Student: What is the target, and where is the site?

Tutor: It is a bacterial SRPBCC family protein, and the site combines a helical surface with neighbouring loops. Every structure and outcome here is a computed prediction, with no assay behind it.

Student: The target sequence is: MDDGFAHITSVHSSCMPEKAFARLSDLSQLTDWNFNLKEIQMMGENLARGVLKLNGESILIRLSMDQEMRILHFHLGNSMDSLIPRIMIRVLSHSFQGESTTGCVITMIAWKVAGMDEERWRGLKAAHEYEILQIKAILESKEC

The starting binder, a nanobody numbered sequentially along its chain, is: EVQLVESGGGLVQAGGSLRLSCVASGIANLSGYMAWYRQPPGNERDWVATIFFGATLYADSVKGRFTVSRDNAKNTLYLQMNSLEPEDTATYYCWDILRDIWGQGTLVTVSS

Here is the predicted structure of the unmutated complex.
Amino acid sequence: MDDGFAHITSVHSSCMPEKAFARLSDLSQLTDWNFNLKEIQMMGENLARGVLKLNGESILIRLSMDQEMRILHFHLGNSMDSLIPRIMIRVLSHSFQGESTTGCVITMIAWKVAGMDEERWRGLKAAHEYEILQIKAILESKEC
Amino acid sequence: EVQLVESGGGLVQAGGSLRLSCVASGIANLSGYMAWYRQPPGNERDWVATIFFGATLYADSVKGRFTVSRDNAKNTLYLQMNSLEPEDTATYYCWDILRDIWGQGTLVTVSS
């Protein structure tokens, strides 16, 4: 039984860590791997409005980054005053695991919000297992 | 090839009921993430209801009147529509969100 407040999934990729980070940090391309967004409109370099497939509603998405640690932190909410941290992606070079620098490990973390319905939380966890595989597929296309 | 085919649309009087079906073929199981959308004449597609890995969600305009459900043995998604209103007139589409596949639509006309 899973009673944790976070979901963690990861995948290995042959993509160079800096290219993987750059690709995943491009908020305008978020719909390429995020299955819950059907469209996205940029409002600034690291701010966008998306439309959810789940219920057709719009949300705001703000991306905060740590470029040295290659951490991407997605904040979601209905307004600028309600943005909360929901999803983190970290790109870790294989060199930290004794491998060459030609690949990386990509880890995605989602946090459960207070009061979230258990069935909806279970659904989000399942969706992230699909999304991490799509991320791998995108990064390992010829353009990576 | 994965296909979605909606059926069950038609003409119904206000206050009546219809059950729409969306039959999936070419796959062993329905996606865990599916939705019903509708397109009123001359308008854009609007969200109606979603099944999201066991959770069900409804647009405010249909809450309490419409019920989405699934029969995994028949690979079928259902939309039970009760207490229909003329504003419910639209072409109804099912959408497999994970596979990004839409059905062809089924027309529902609600007369006053």
């Amino acid at each position: 039984m899973d009673d944790g407040f976070a979901h963690i999934t990861s995948v290995h990729s042959s993509c160079m860590p800096e290219k993987a980070f750059a690709r995943l940090s491009d908020l305008s391309q978020l719909t390429d791997w995020n299955f819950n967004l059907k469209e996205i409109q940029m409002m600034g370099e690291n701010l966008a409005r998306g439309v959810l497939k789940l219920n057709g509603e719009s949300i705001l998405i703000r991306l905060s980054m740590d470029q040295e640690m290659r951490i991407l932190h997605f904040h979601l909410g209905n307004s600028m005053d309600s943005l909360i941290p929901r999803i983190m992606i970290r790109v870790l070079s294989h060199s930290f695991q004794g491998e060459s620098t030609t690949g990386c490990v990509i880890t995605m973390i989602a946090w459960k919000v207070a009061g979230m319905d258990e069935e909806r939380w279970r659904g989000l966890k399942a969706a992230h297992e699909y999304e991490i595989l799509q991320i791998k597929a995108i990064l390992e296309s010829k353009e990576c | 090839e994965v296909q979605l085919v909606e059926s069950g649309g038609g003409l119904v009087q206000a206050g009546g009921s219809l059950r729409l079906s969306c039959v999936a073929s070419g796959i062993a199981n329905l996606s865990g993430y599916m939705a019903w959308y509708r397109q009123p004449p001359g308008n854009e597609r609007d969200w109606v209801a979603t099944i999201f890995f066991g959770a069900t969600l409804y647009a405010d305009s249909v809450k309490g009147r419409f019920t989405v459900s699934r029969d995994n043995a028949k690979n079928t998604l259902y939309l039970q529509m009760n207490s229909l209103e003329p504003e419910d007139t639209a072409t109804y589409y099912c959408w497999d969100i994970l596979r990004d596949i839409w059905g062809q639509g089924t027309l529902v006309t609600v007369s006053s």

How do they meet?

Tutor: The binder's Tyr33, Trp47 and Thr50 hydrogen-bond to the backbone of target loop residue Leu54. In CDR2, Phe52 and Phe53 lie against the target helix around Gly123, while Ile97 and Leu98 in CDR3 reach target Lys53, Phe35 and Tyr130. Each design makes swaps in the working design, the best binder so far.

Student: What happens with Tyr33 to Leu, Phe52 to Ser and Phe53 to Ile?

Tutor: That design is predicted to bind worse, and it has no reliable pose. The swaps remove aromatic rings that cover target Leu54 and the helix, along with Tyr33's hydrogen bonds. Lost contact surface is a plausible cause, though no single swap can be blamed.

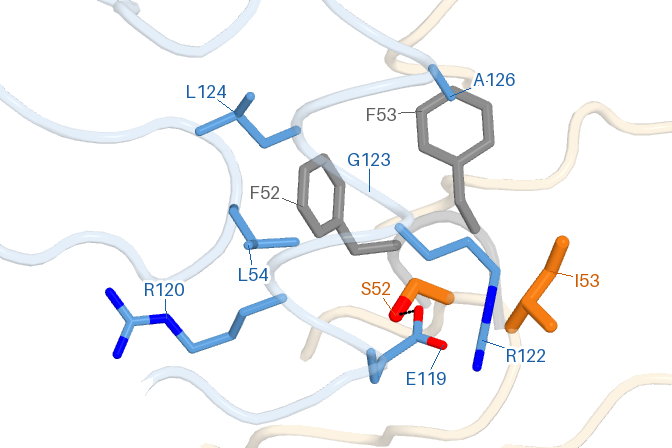
Phe52 to Ser and Phe53 to Ile near target Leu54 and Gly123, with old side chains gray, new ones orange and target residues blue. Each close-up shows one of several predicted models, with close polar atoms joined by dashes; the text counts only contacts that most of the models share.

Student: How about Tyr33 to Glu, Phe53 to Tyr and Leu57 to Tyr?

Tutor: These are predicted to weaken binding. Tyr33 and Leu57 both touch target Leu54, whose hydrocarbon side chain is a poor partner for a charged glutamate. The placement is uncertain, so that remains an inference.

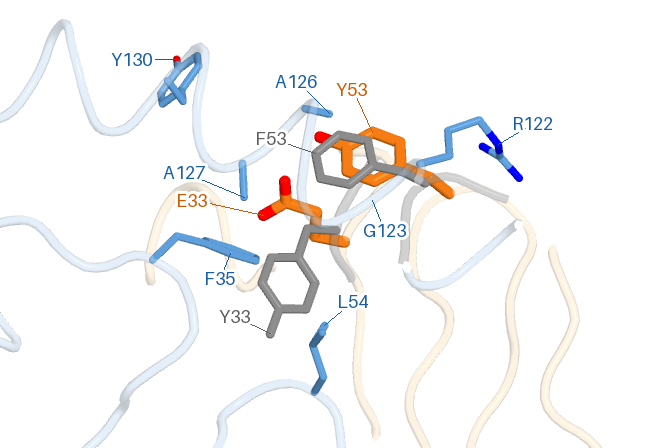
Phe53 to Tyr and Tyr33 to Glu near target Phe35, Leu54 and Ala127.

Student: And Tyr33 to Lys with Ile97 to Thr?

Tutor: The pair is predicted to be damaging, leaving no dependable pose. Ile97 rests against target Lys53, and threonine offers less nonpolar surface. Lys33 could also put a positive charge near that same target lysine.

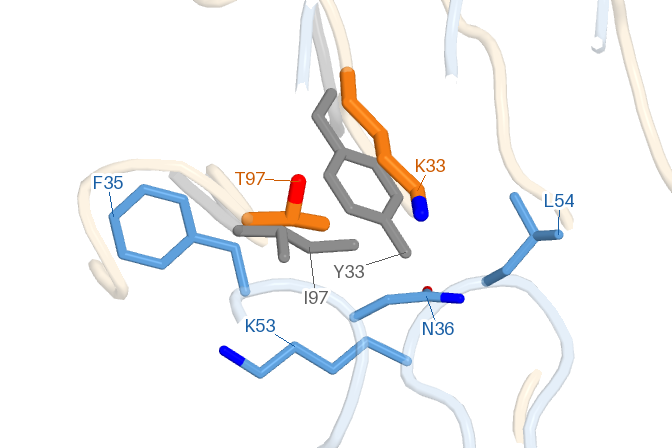
Tyr33 to Lys and Ile97 to Thr, overlaid on the earlier pose near target Lys53 and Leu54.

Student: What of Thr50 to Asp and Ile97 to Tyr?

Tutor: This is inferior by the score, with an unresolved interface. Thr50 both touches target Leu54 and hydrogen-bonds to its backbone. Aspartate normally cannot donate a hydrogen bond as threonine can, and Tyr97 may be too bulky beside target Lys53.

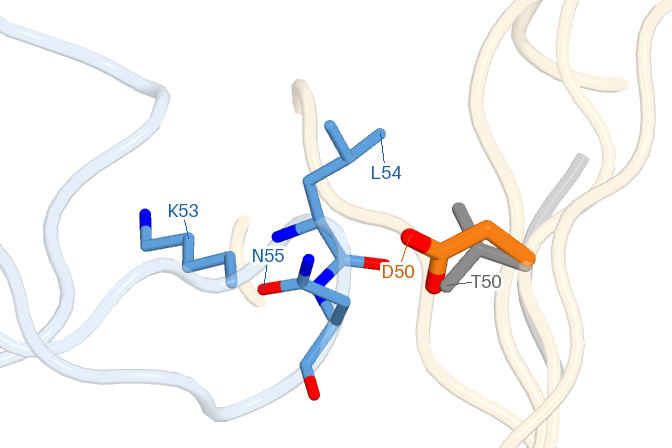
Thr50 to Asp, overlaid on the earlier pose near target Leu54 and Asn55.

Student: Suppose Thr50 goes to Ile and Ile97 to Leu?

Tutor: That is predicted to destabilize the complex, and its geometry is uncertain. Isoleucine branches like threonine but lacks the hydroxyl, so the bond to target Leu54 is probably lost. Leu97 also changes the shape offered to target Lys53. The starting sequence remains the working design.

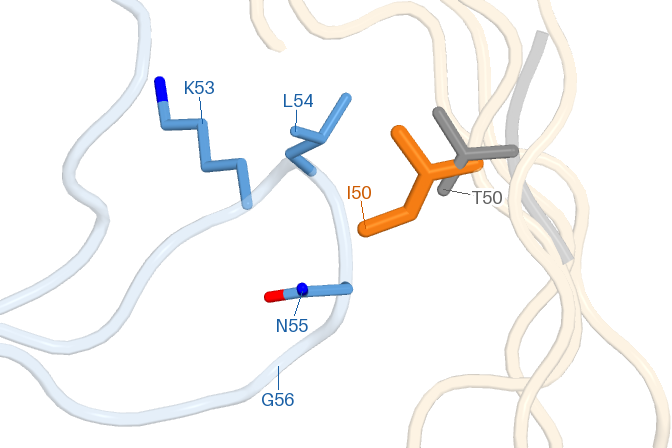
Thr50 to Ile, overlaid on the earlier pose near target Lys53 and Leu54.

Student: What do Phe53 to Arg and Leu57 to Gly do?

Tutor: The design is predicted to bind worse and finds no convincing pose. Phe53 covers target Gly123, Ala126 and Ala127, a flat, nonpolar patch with little to offer arginine's charge. Glycine leaves no side chain to meet target Leu54.

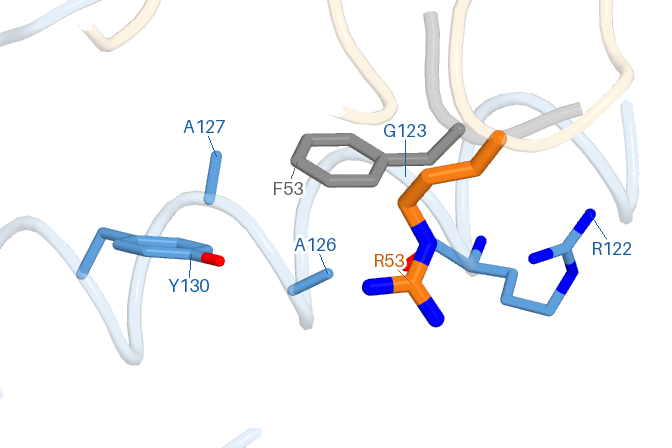
Phe53 to Arg, overlaid on the earlier pose near target Gly123, Ala126 and Ala127.

Student: What about Tyr33 to Phe and Leu57 to Ile?

Tutor: These are predicted to strengthen binding greatly, and this becomes the working design. Phe33 gives up hydrogen bonds to target Asn36 and Leu54, but its ring now nestles among target Phe35, Lys53 and Leu54. Ile57 keeps target Leu54 and adds Arg120, while the binder's Thr56 gains hydrogen bonds to target Glu119. A few other contacts fade, including binder Trp95 against target Lys53. Better nonpolar packing may outweigh the losses, but the two swaps share the credit.

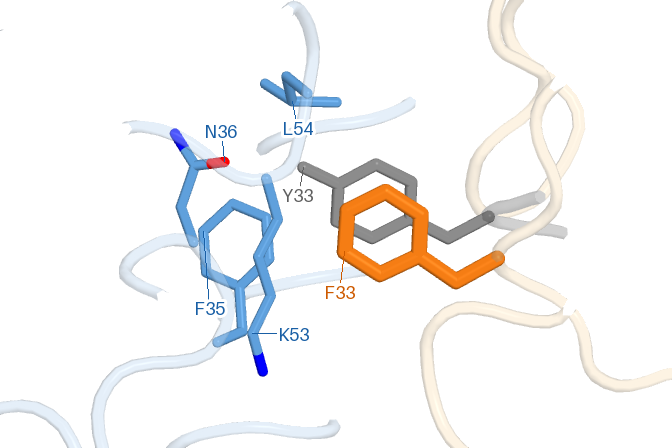
Tyr33 to Phe among target Phe35, Asn36, Lys53 and Leu54.

Student: How does the binder fare with Asn29 to Glu, Thr56 to Val and Arg99 to Asn?

Tutor: It is superior by the score, so all three carry forward. Val56 keeps a backbone hydrogen bond to target Glu119 but loses the side-chain one, suggesting that the hydroxyl is dispensable. Positions 29 and 99 have no lasting target contact before or after. The contacts do not explain this gain.

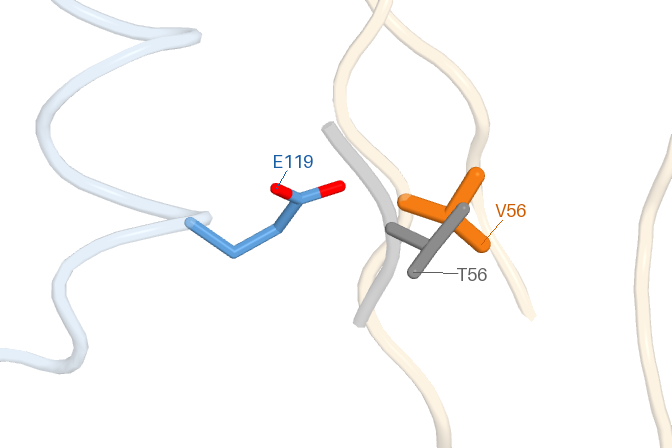
Thr56 to Val beside target Glu119.

Student: And with Phe33 to Asp, Phe53 to Leu and Ile97 to Phe?

Tutor: It is predicted to bind far worse, with no trustworthy placement. Aspartate brings charge to where Phe33 meets target Phe35 and Leu54. Leucine may not span target Ala126, Ala127 and Tyr130 as Phe53 now does, and Phe97 could crowd target Lys53.

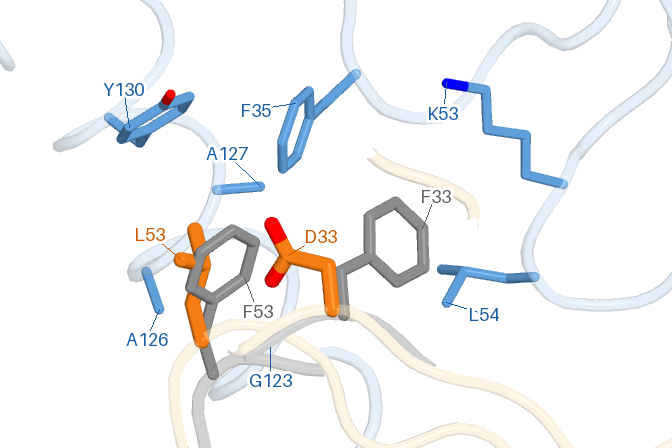
Phe53 to Leu and Phe33 to Asp near target Phe35, Leu54 and Tyr130.

Student: What comes of Gly32 to Lys, Phe52 to Leu, Trp95 to Thr and Leu98 to Trp?

Tutor: Together they are predicted to be advantageous, giving a new working design. Leu52 keeps target Gly123 and Leu124 but trades Leu54 and Arg120 for Phe35 and Ala127. The larger Trp98 reaches target Phe35 as well as Tyr130. Neither Lys32 nor Thr95 holds a contact, and the old Trp95 only grazed the target. Elsewhere, the binder's framework Lys63 gains a salt bridge to target Asp117, while Ile57 leaves target Leu54. Fuller packing around target Phe35 may help, though no swap is isolated.

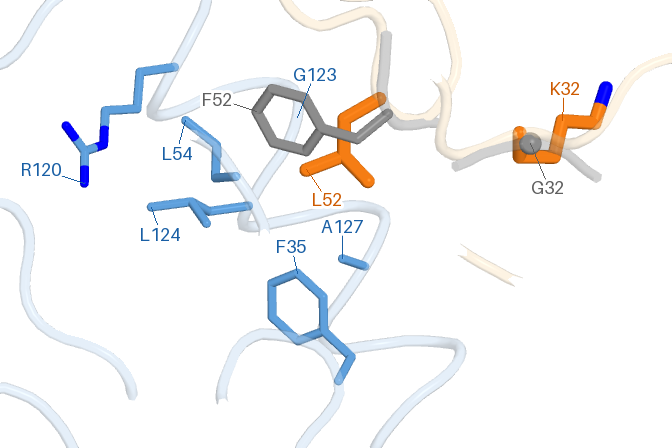
Phe52 to Leu and Gly32 to Lys, with target Phe35, Gly123, Leu124 and Ala127.

Student: What about Leu52 to Val and Ile57 to Leu?

Tutor: The pair is predicted to be highly damaging, and the pose becomes unreliable. Valine is shorter and may fail to bridge target Phe35 and the helix as Leu52 does. Leu57 restores the starting residue, but changes the branching next to target Arg120.

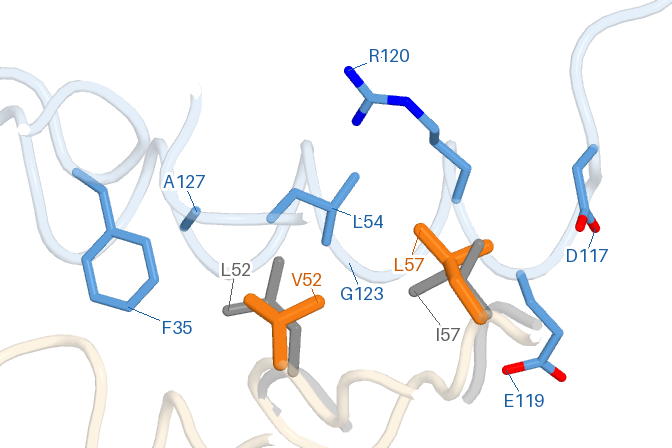
Leu52 to Val and Ile57 to Leu near target Phe35, Arg120 and Gly123.

Student: And Phe33 to Ile, Phe53 to Leu and Ile97 to Val?

Tutor: These are predicted to weaken binding sharply. All remain hydrophobic, but each offers less surface, at target Phe35, Ala127 and Lys53 respectively. No firm pose emerges, though the outcome suggests that size and shape matter as well as hydrophobicity.

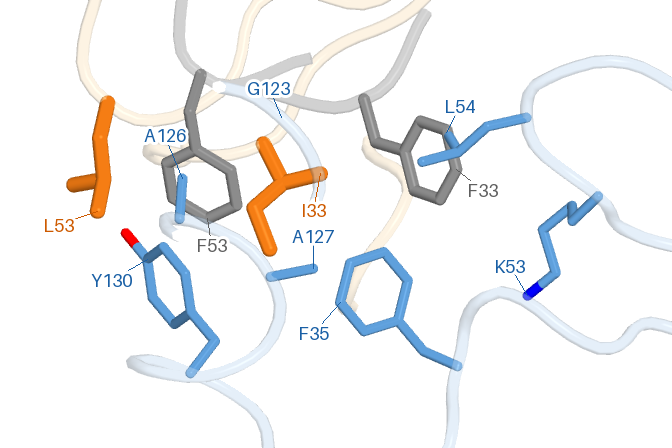
Phe53 to Leu and Phe33 to Ile near target Phe35, Lys53 and Ala127.

Student: How do Thr50 to Ile, Leu52 to His and Ala55 to Pro turn out?

Tutor: They are predicted to destabilize the complex severely, leaving its arrangement unclear. Ile50 lacks the hydroxyl for target Leu54, and His52 brings polarity beside target Phe35 and Leu124. Proline may distort the turn where Ala55 touches target Glu119 and Arg122.

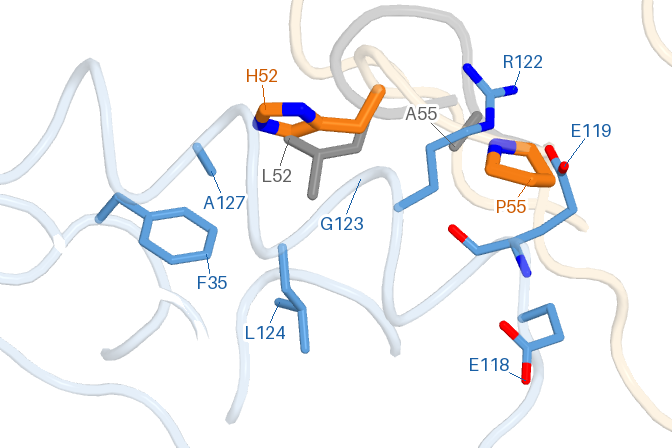
Leu52 to His and Ala55 to Pro, overlaid on the earlier pose near target Glu119, Arg122 and Leu124.

Student: What happens with Leu52 to Val and Ile57 to Tyr?

Tutor: That is far inferior by the score, again without a settled pose. Tyrosine may fit poorly where Ile57 meets target Arg120. Both designs containing Val52 lose ground, which casts suspicion on its shorter reach, but both also replace Ile57.

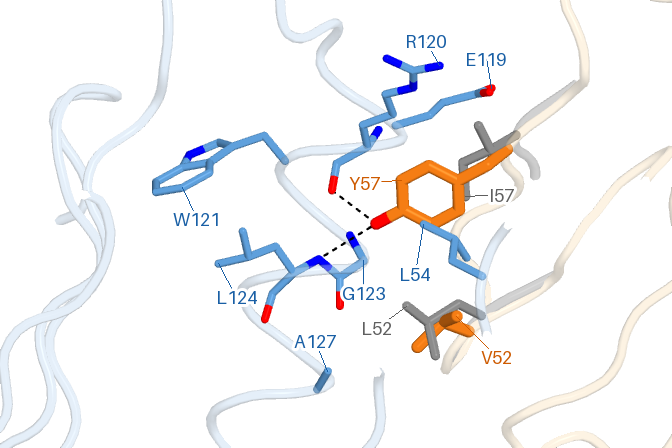
Ile57 to Tyr and Leu52 to Val near target Arg120, Gly123 and Leu124.

Student: And with Leu52 to Tyr, Ala55 to Leu and Ile97 to Val?

Tutor: This design is predicted to bind much worse, and its placement is doubtful. Phenylalanine fits at position 52 in earlier designs, so tyrosine's hydroxyl may matter more than its ring. Leu55 could crowd target Glu119 and Arg122, while Val97 offers less to target Lys53.

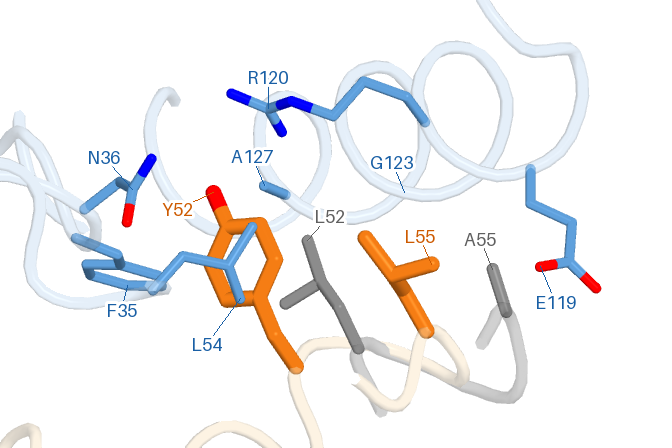
Leu52 to Tyr and Ala55 to Leu near target Phe35, Glu119 and Gly123.

Student: What about Phe33 to Tyr, Phe53 to Ile and Ala55 to Tyr?

Tutor: The set is predicted to be very damaging, with no credible pose. Tyr33 returns a hydroxyl to the patch by target Phe35, although the starting design accommodates it. Ile53 removes the ring over target Ala127, and Tyr55 may be too large beside target Glu119.

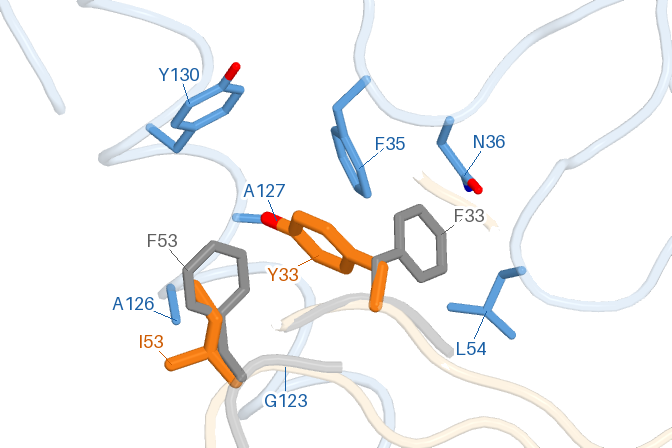
Phe33 to Tyr and Phe53 to Ile, overlaid on the earlier pose near target Phe35, Leu54 and Ala127.

Student: Which design is best overall?

Tutor: It is the one carrying Glu29, Lys32, Phe33, Leu52, Val56, Ile57, Thr95, Trp98 and Asn99. It is predicted to bind far better than the start, with a confidently modelled interface. Its sequence is: EVQLVESGGGLVQAGGSLRLSCVASGIAELSKFMAWYRQPPGNERDWVATILFGAVIYADSVKGRFTVSRDNAKNTLYLQMNSLEPEDTATYYCTDIWNDIWGQGTLVTVSS

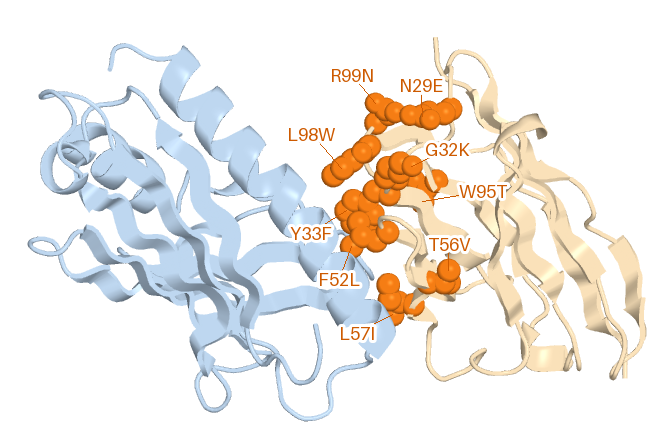
The final complex, with the target pale blue, the binder pale orange and side chains that differ from the start as orange spheres.

Student: So what does this target want from a binder?

Tutor: The predictions favor well-fitted hydrophobic side chains: Phe33, Leu52 and Trp98 around target Phe35, Phe53 across the helix alanines and Tyr130, Ile57 at target Arg120, and Ile97 at target Lys53. They also favor keeping polar anchors, with Trp47 and Thr50 bonded to the target's Leu54 backbone, the Gly54 and Val56 backbones bonded to target Arg122 and Glu119, and Lys63 paired with target Asp117.

They disfavor charge or a missing ring at binder positions 33 and 53, short or polar residues at 52, bulk or proline at 55, and replacing Thr50 or Ile97. Since swaps always come in groups, these preferences are inferred from combinations.